The target is the rRNA small subunit methyltransferase F RNA-binding PUA-like domain-containing protein from Candidatus Pacearchaeota.

Target sequence: MTTHFKILGDNDRKELLKKLNEQFGITKVNGTLLTLGQDKVRLLTADISPDNLDLLGSIVHIEISGFYLLKIEKDGIRLSHDAVNILRGQITKNIINIDPEQELEWLKGHDVLLNKEQEAGYNNIKGFIVLKSDNELIGCGKLGNDGRIRNFVPKERRLKG

Starting antibody Fv, numbered sequentially along each chain: VH: EVQLQQSGAELVRPGALVKLSCKASGFSITNYLVHWVKQRPEQGLEWIGWIIPQYNIPIYDPRFRGKASITADTSSNTAYLQLSSLTSEDAAVYYCATFVGDDETGEDYWGQGTTLTVSA VL: DIQMTQSPSSLFASLGGKVTITCKASQDVDNDVAWFQHKPGKGPRLLIHYASKLAPGIPSRFSGSGSGRDYSFSISNLEPEDIATYYCLQSLQLYTFGGGTKLEIK

Predicted structure:
């Protein structure tokens, strides 16, 4: 296998999970992981409980196939929007709580600026983080030294306004 | 020397089922993603799906779920596209190919295409 | 799913000239874009992968660029054999071709 795809074997999978655990507290990703290049990981197949999906009246197992999960960057792991939704039950680290005004800016597709109290409280966190508003994880952003959280949310999922 | 040879043209009736084949020579399909692509003259190219033959795991564009079934047989070095409940919208040229959008080599191989005609 | 809006749908150009074709993705595809040439009676042919990397054996007069949602493909020093339809393809989330661009040369 030289160039077209790579299924992550046990060692590569352990290395990725170690980083995911250190950065977000994630302990497992059920399914087959695939790279088609250098830095993007796709979840090829999964059987995931839908309790973080808005389905009425039941818990249903959903097969998830062929979606972009995360990007490996030099300074950390960037989760896709779908990865935050699928892994939300395991994400326990690098969570930044934001208020309703900050959530609205995020949903509009804007970067979020932390206030002085937040900057002081999260001063040991840099890089890729997960935003939380009320009890909901809403996405993965990148916190810079200037207290700005960069927004990566795909445009069709942003609140217009 | 590297070749994807597709099965011959098909003429089928609406509502029928057809199975197209794509046989590789000069390499093993086990080591490649095998794609299926639909080409209609006025609609251009449409990606149907791909398969990882080693694991026999297909992935589909949502528009082709329930229409297309992609399989592979590594012992015969052949991938297959099955199309069901045929309509005039399925009449097209179908290509098999090996390519990735993000690979390090930039190599691709394409079959010659199979013309599917659907007539009453 | 990700849509790829390719422009223009057709082009007329002169031998030795230069043309540029664009594709706009409905969301950031992070350089997972390829460009293909398609001539009647033949299978497509990969020209550019990962937005800007030349496929093996493709002349350097073909080029690609772009990032995020916006990608461009250019052919300089046009030759008669460049008469074809050209397609972009995104491969970040599944695979989606653009609508194609028919190139005619006079």
């Amino acid at each position: 296998m030289t160039t077209h795809f790579k299924i992550l074997g046990d060692n590569d999978r352990k290395e990725l999970l170690k980083k995911l655990n250190e950065q977000f507290g994630i302990t497992k990703v059920n399914g087959t992981l695939l790279t088609l290049g250098q830095d993007k990981v796709r979840l090829l197949t999964a059987d995931i409980s839908p309790d973080n999906l808005d389905l009425l009246g039941s818990i249903v197992h959903i097969e998830i196939s062929g979606f972009y999960l995360l990007k490996i960057e030099k300074d950390g792991i960037r989760l896709s929007h779908d990865a935050v939704n699928i892994l939300r039950g395991q994400i326990t680290k690098n969570i930044i709580n934001i208020d309703p005004e900050q959530e609205l800016e995020w949903l509009k597709g804007h970067d979020v600026l932390l206030n002085k109290e937040q900057e002081a409280g999260y001063n040991n966190i840099k890089g890729f983080i997960v935003l939380k508003s009320d009890n909901e994880l809403i996405g993965c952003g990148k916190l810079g030294n200037d207290g700005r959280i960069r927004n990566f949310v795909p445009k069709e999922r942003r609140l217009k306004g | 020397e590297v070749q994807l040879q597709q099965s011959g043209a098909e003429l089928v009736r609406p509502g029928a089922l057809v199975k197209l084949s794509c046989k590789a020579s000069g390499f093993s399909i086990t080591n490649y993603l095998v794609h299926w692509v639909k080409q209609r003259p006025e609609q251009g190219l449409e990606w149907i799906g791909w398969i990882i033959p080693q694991y026999n795991i297909p992935i589909y564009d949502p528009r082709f779920r329930g229409k297309a079934s992609i399989t592979a047989d590594t012992s015969s070095n052949t991938a297959y596209l099955q199309l069901s409940s045929l309509t005039s919208e399925d009449a097209a040229v179908y290509y098999c190919a090996t390519f990735v959008g993000d690979d390090e080599t930039g190599e691709d191989y394409w079959g010659q295409g199979t013309t599917l005609t659907v007539s009453a | 799913d990700i849509q790829m809006t390719q422009s223009p749908s057709s082009l007329f150009a002169s031998l030795g000239g230069k043309v540029t074709i664009t594709c706009k993705a409905s969301q950031d595809v992070d350089n997972d874009v390829a460009w293909f040439q398609h001539k009647p009676g033949k299978g497509p042919r990969l020209l550019i992968h990962y937005a800007s990397k030349l496929a093996p054996g493709i002349p350097s007069r073909f080029s690609g660029s772009g990032s995020g949602r916006d990608y461009s493909f250019s052919i300089s020093n046009l030759e008669p054999e460049d008469i074809a339809t050209y397609y972009c393809l995104q491969s970040l989330q599944l695979y989606t071709f653009g609508g194609g661009t028919k190139l005619e040369i006079k």

All structures and binding outcomes here were predicted from modeled complexes, not measured.

## Variant 1

Heavy E104F with light L92Y was flagged for a large drop in predicted affinity against the starting design, the initial reference. Light Leu92, in CDR-L3, had rested against target Lys40 and Tyr68, its backbone hydrogen-bonded to Arg42. Heavy Glu104, in CDR-H3, had only grazed target Gln38. Tyrosine may have crowded the leucine's site, but the variant gave no reliable pose to check.

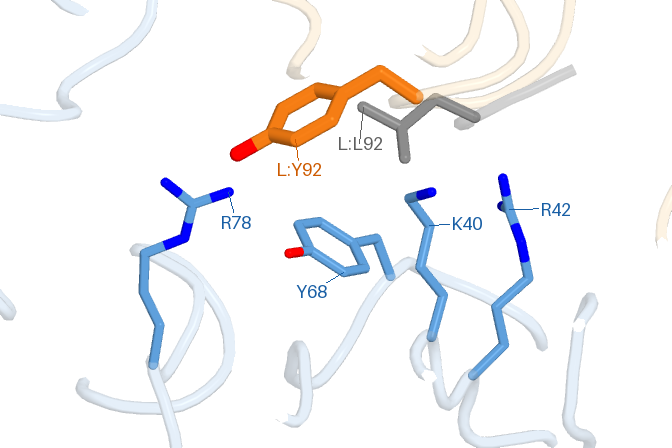
Light L92Y near target Lys40, Arg42, Tyr68 and Arg78, with the old side chain gray, the new one orange and the target blue. Dashes in these pictures mark polar contacts in a single prediction; the text follows the consensus of the predictions, so the two can differ.

## Variant 2

What light L92G and L94V did, basically, was cut predicted binding sharply. The model could not place the binder confidently. Light Leu94 had no stable contact to lose, so I would suspect position 92, where glycine removed the side chain covering target Lys40 and Tyr68 and probably loosened the loop.

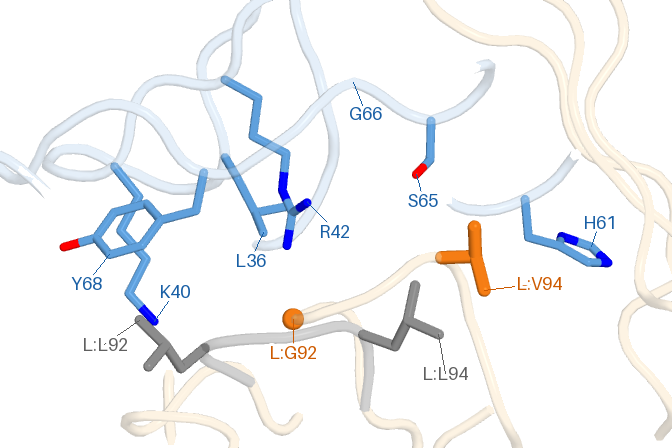
Light L92G and L94V near target Lys40, Arg42, Gly66 and Tyr68.

## Variant 3

With light S91Y and Q93R, the binder was predicted to bind far worse, and its placement was uncertain. In the reference, light Ser91 had hydrogen-bonded through its backbone to target Arg42, while light Gln93 touched target Phe67 and bonded to the Tyr68 backbone. Added bulk, or positive charge near an already basic patch, could have disrupted this.

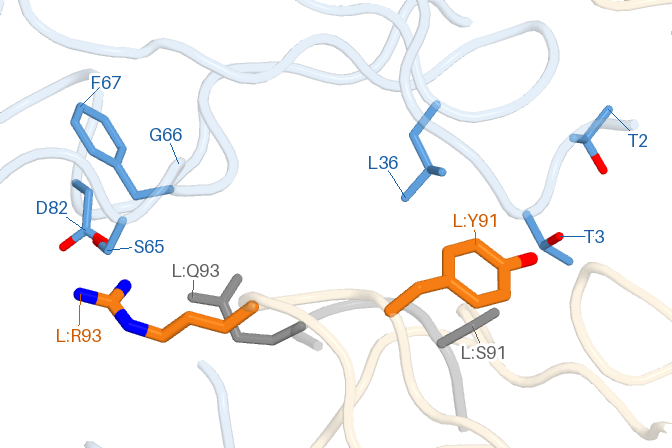
Light Q93R and S91Y with target residues including Ser65, Gly66 and Phe67.

## Variant 4

Heavy E107Y plus light D30E came back with predicted affinity far down and no dependable pose. Heavy Glu107 had made no lasting contact, but light Asp30, in CDR-L1, had formed salt bridges with target Lys40, Lys71 and Arg78. Glutamate kept the charge, so if this mutation was responsible, its extra length probably mattered.

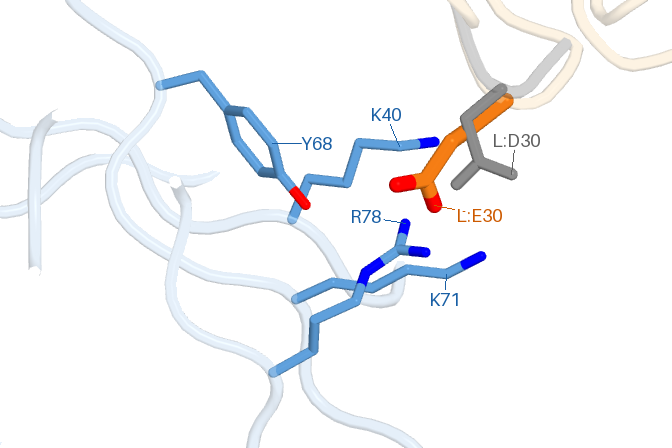
Light D30E overlaid on the reference pose, beside target Lys40, Tyr68, Lys71 and Arg78.

## Variant 5

Heavy D102G and light S91D essentially reduced predicted binding by a wide margin. Heavy Asp102 had only brushed target Leu36. An acid at light 91 might seem to suit target Arg42, but serine's bond had come from the backbone, which a new side chain could displace. No convincing complex emerged to test that.

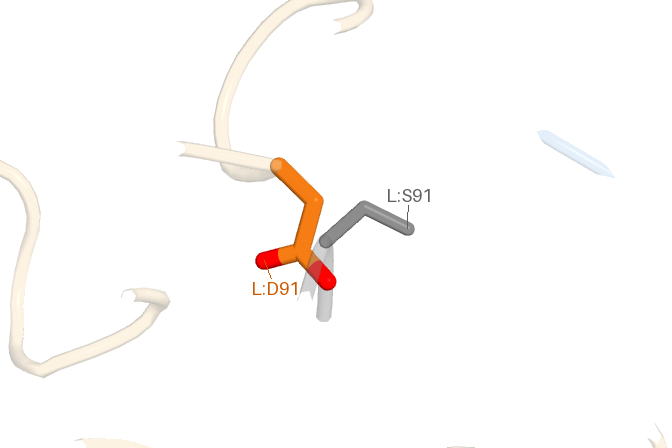
Light S91D, with no target residue close enough to be drawn.

## Variant 6

Given light Y50D and L94A, the binder was expected to bind much more weakly, with its orientation unresolved. Light Tyr50, in CDR-L2, had hardly reached target Lys40, and light Leu94 had no regular partner. The contacts did not explain this loss.

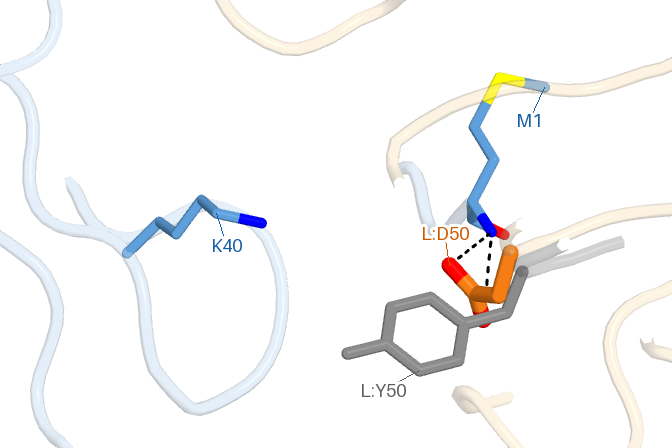
Light Y50D with target Met1 and Lys40.

## Variant 7

Light D30Y with S91I registered a steep fall in computed affinity and could not be positioned reliably. Tyrosine had no charge to pair with target Lys40, Lys71 and Arg78, while branched isoleucine may have strained the backbone facing target Arg42. Either could have been enough.

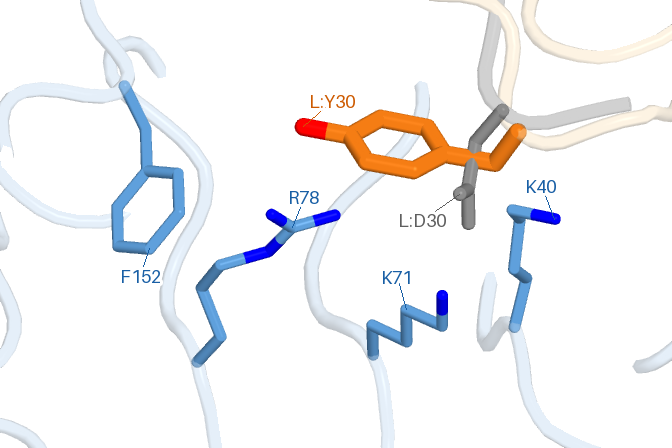
Light D30Y overlaid on the reference pose, near target Lys40, Lys71, Arg78 and Phe152.

## Variant 8

The net effect of heavy Y32A and light D32Q was much weaker predicted binding, without a trustworthy pose. Heavy Tyr32, in CDR-H1, had leaned on target His4, and light Asp32 had salt-bridged target Lys40 and Arg42. Alanine removed the ring and glutamine the charge, so both chains plausibly lost support.

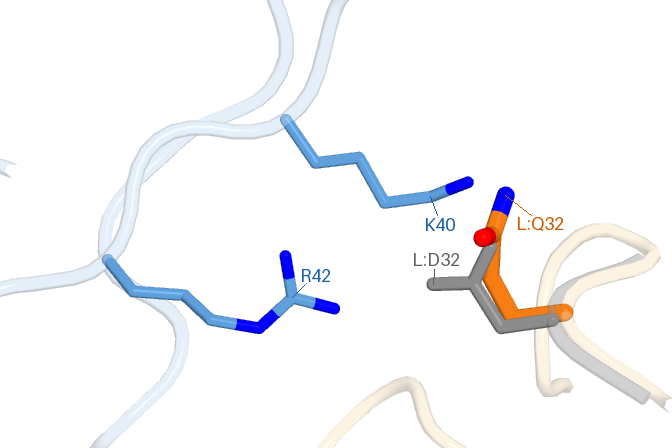
Light D32Q overlaid on the reference pose, beside target Lys40 and Arg42.

## Variant 9

Once heavy T30Y and light D30W were made, the modeled binder bound far worse and had no clear placement. Heavy Thr30 had only skimmed target Phe5. The likelier problem was light 30, where a large, neutral ring replaced a compact acid among the target's lysines and arginine.

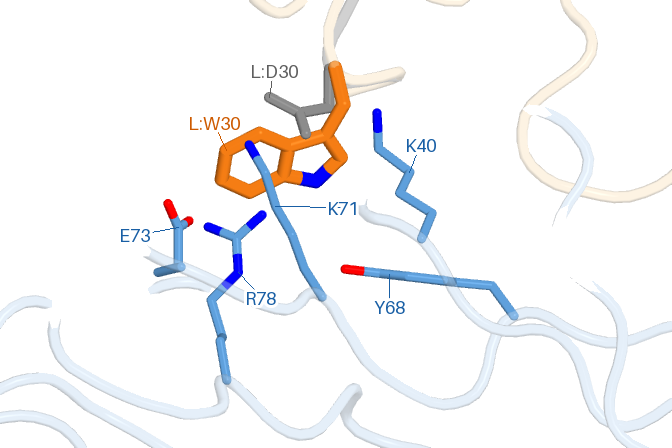
Light D30W overlaid on the reference pose, near target Lys40, Tyr68, Lys71 and Arg78.

## Variant 10

For heavy L33E with light D30N, predicted affinity was heavily down and the pose again doubtful. Heavy Leu33 had sat against target Phe5 and Leu36, an oily surface poorly suited to glutamate. Asparagine preserved light Asp30's size but not its charge. The starting design remained the reference.

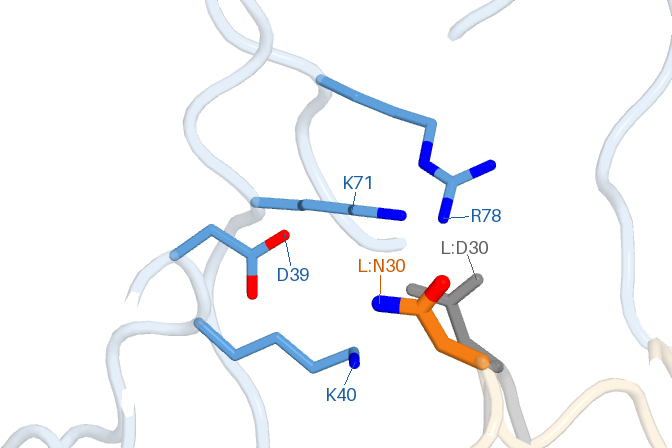
Light D30N overlaid on the reference pose, beside target Asp39, Lys40, Lys71 and Arg78.

## Variant 11

What heavy I57M and V100L did was reduce predicted binding. In CDR-H2, Met57 contacted target Ile64 where Ile57 had contacted Leu44. In CDR-H3, Leu100 failed to keep Val100's contact with target His4. Heavy Trp50 gained packing with target Leu36, and heavy Asp103 a hydrogen bond to the target's Gln38 backbone, but these apparently did not compensate.

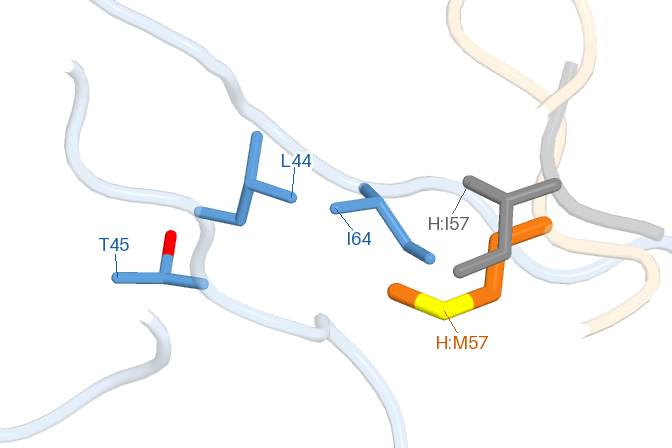
Heavy I57M near target Leu44, Thr45 and Ile64.

## Variant 12

With heavy V100P and T105P, the binder was predicted to bind better. Pro100 only grazed target His4, and position 105 had no persistent contact before or after. The gains lay elsewhere: heavy Asp102 formed a backbone-to-backbone hydrogen bond with target Leu36, and heavy Ile57 and Ile59 reached target Ile64, although heavy Ile52 lost target Leu44.

Proline restricts the backbone, so one or both mutations may have held CDR-H3 in a more suitable shape. Since Leu100 and Pro100 both gave up His4 packing, that loss alone could not explain either outcome. This variant became the reference.

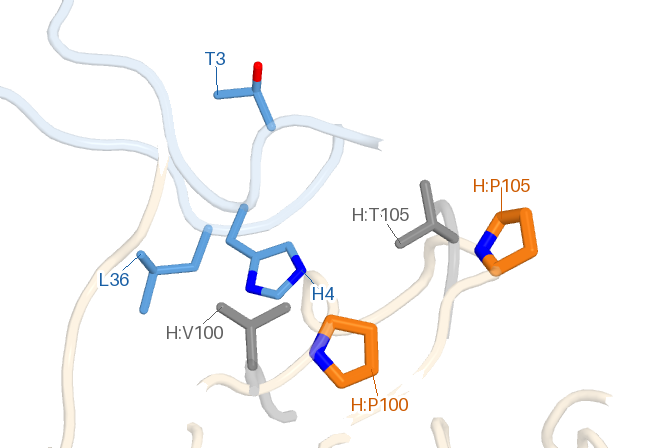
Heavy V100P and T105P with target Thr3, His4 and Leu36.

## Variant 13

Heavy F27Y plus light S91D showed a large predicted affinity loss against the new reference, with no credible pose. Heavy Phe27 had lain against target Met1, where an added hydroxyl might fit poorly. Light S91D had now fared badly with different partners, making it the stronger suspect, though it was never tested alone.

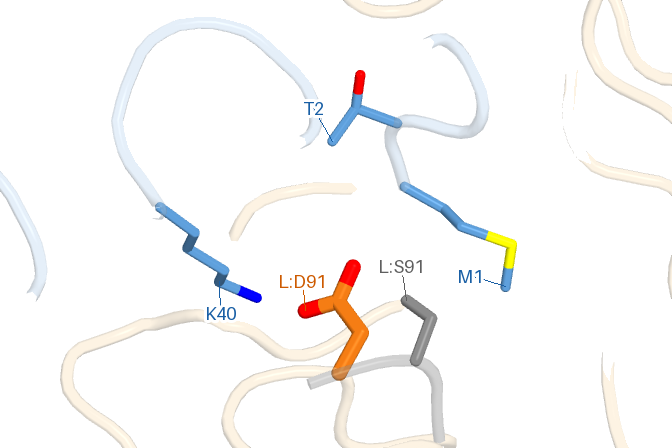
Light S91D with target Met1, Thr2 and Lys40.

## Variant 14

Heavy I59V and G101L, in short, lowered predicted binding. Ile59 had spanned target Leu44, Ile64 and Ser65, but the shorter valine kept only Ser65. Leu101 pressed against target Leu36, which glycine had scarcely touched, yet heavy Asp102 lost its backbone bond to that residue. Heavy Trp50 and Ile57 also lost target Leu34 and Ile64, respectively. Reduced hydrophobic coverage and a shifted CDR-H3 could both have contributed.

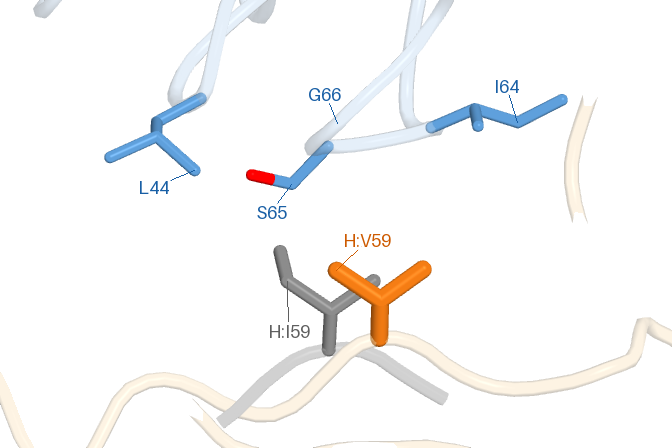
Heavy I59V near target Leu44, Ile64, Ser65 and Gly66.

## Variant 15

With heavy D103E and light Q93P, the binder was expected to bind better. Heavy Glu103 kept aspartate's contacts with target Gln38 and also reached Gly37, though it still sat near the like-charged target Asp39.

Light Pro93 gave up glutamine's hydrogen bonds to the backbone of target Gly66 and Tyr68, instead nestling against both and Phe67. It also took over light Leu92's backbone bond to target Arg42. Heavy Trp50 gained target Leu36, while heavy Ile59 lost target Ser65. Closer packing plausibly outweighed the lost bonds, though neither mutation could be credited alone. Both were kept.

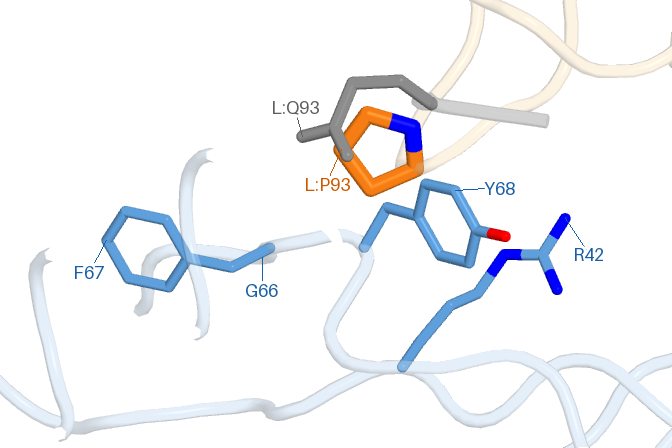
Light Q93P beside target Arg42, Gly66, Phe67 and Tyr68.

## What the predictions favored

The best design carried heavy V100P, D103E and T105P with light Q93P. It was predicted to bind far better than the start, with moderate confidence in its interface.

Final sequence: VH: EVQLQQSGAELVRPGALVKLSCKASGFSITNYLVHWVKQRPEQGLEWIGWIIPQYNIPIYDPRFRGKASITADTSSNTAYLQLSSLTSEDAAVYYCATFPGDEEPGEDYWGQGTTLTVSA VL: DIQMTQSPSSLFASLGGKVTITCKASQDVDNDVAWFQHKPGKGPRLLIHYASKLAPGIPSRFSGSGSGRDYSFSISNLEPEDIATYYCLQSLPLYTFGGGTKLEIK

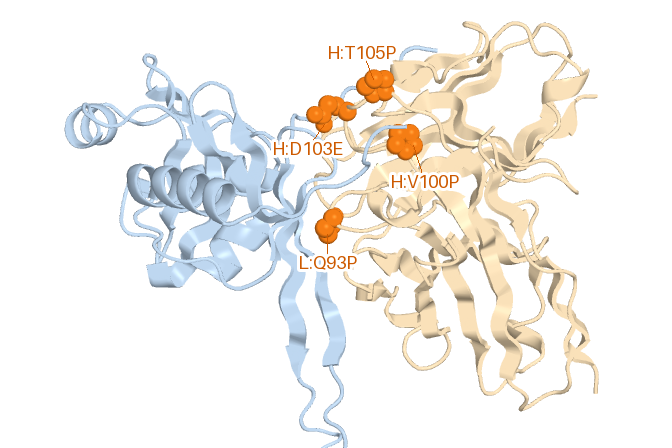
The final complex, with the target pale blue, the binder pale orange and the mutated side chains as orange spheres.

Against the target's basic patch of Lys40, Arg42, Lys71 and Arg78, the predictions favored aspartates at light 30 and 32. Next to them, they favored a small serine at light 91, leucine at 92 and proline at 93, together offering backbone bonds to target Arg42 and packing along Gly66 to Tyr68.

The heavy chain supplied mostly nonpolar cover: Phe27 and Tyr32 on target Met1, Leu33 and Trp50 around target Phe5, Leu34 and Leu36, and Ile59 on target Leu44 and Ile64. A proline-containing CDR-H3 set heavy Asp102 and Glu103 along target Leu36 to Gln38.

The changes to avoid, on these predictions, were neutralizing or lengthening light Asp30, neutralizing light Asp32, enlarging or charging light Ser91, replacing light Leu92, and trimming or charging the heavy chain's hydrophobic contacts. Mutations always came in pairs, so each preference remained an inference.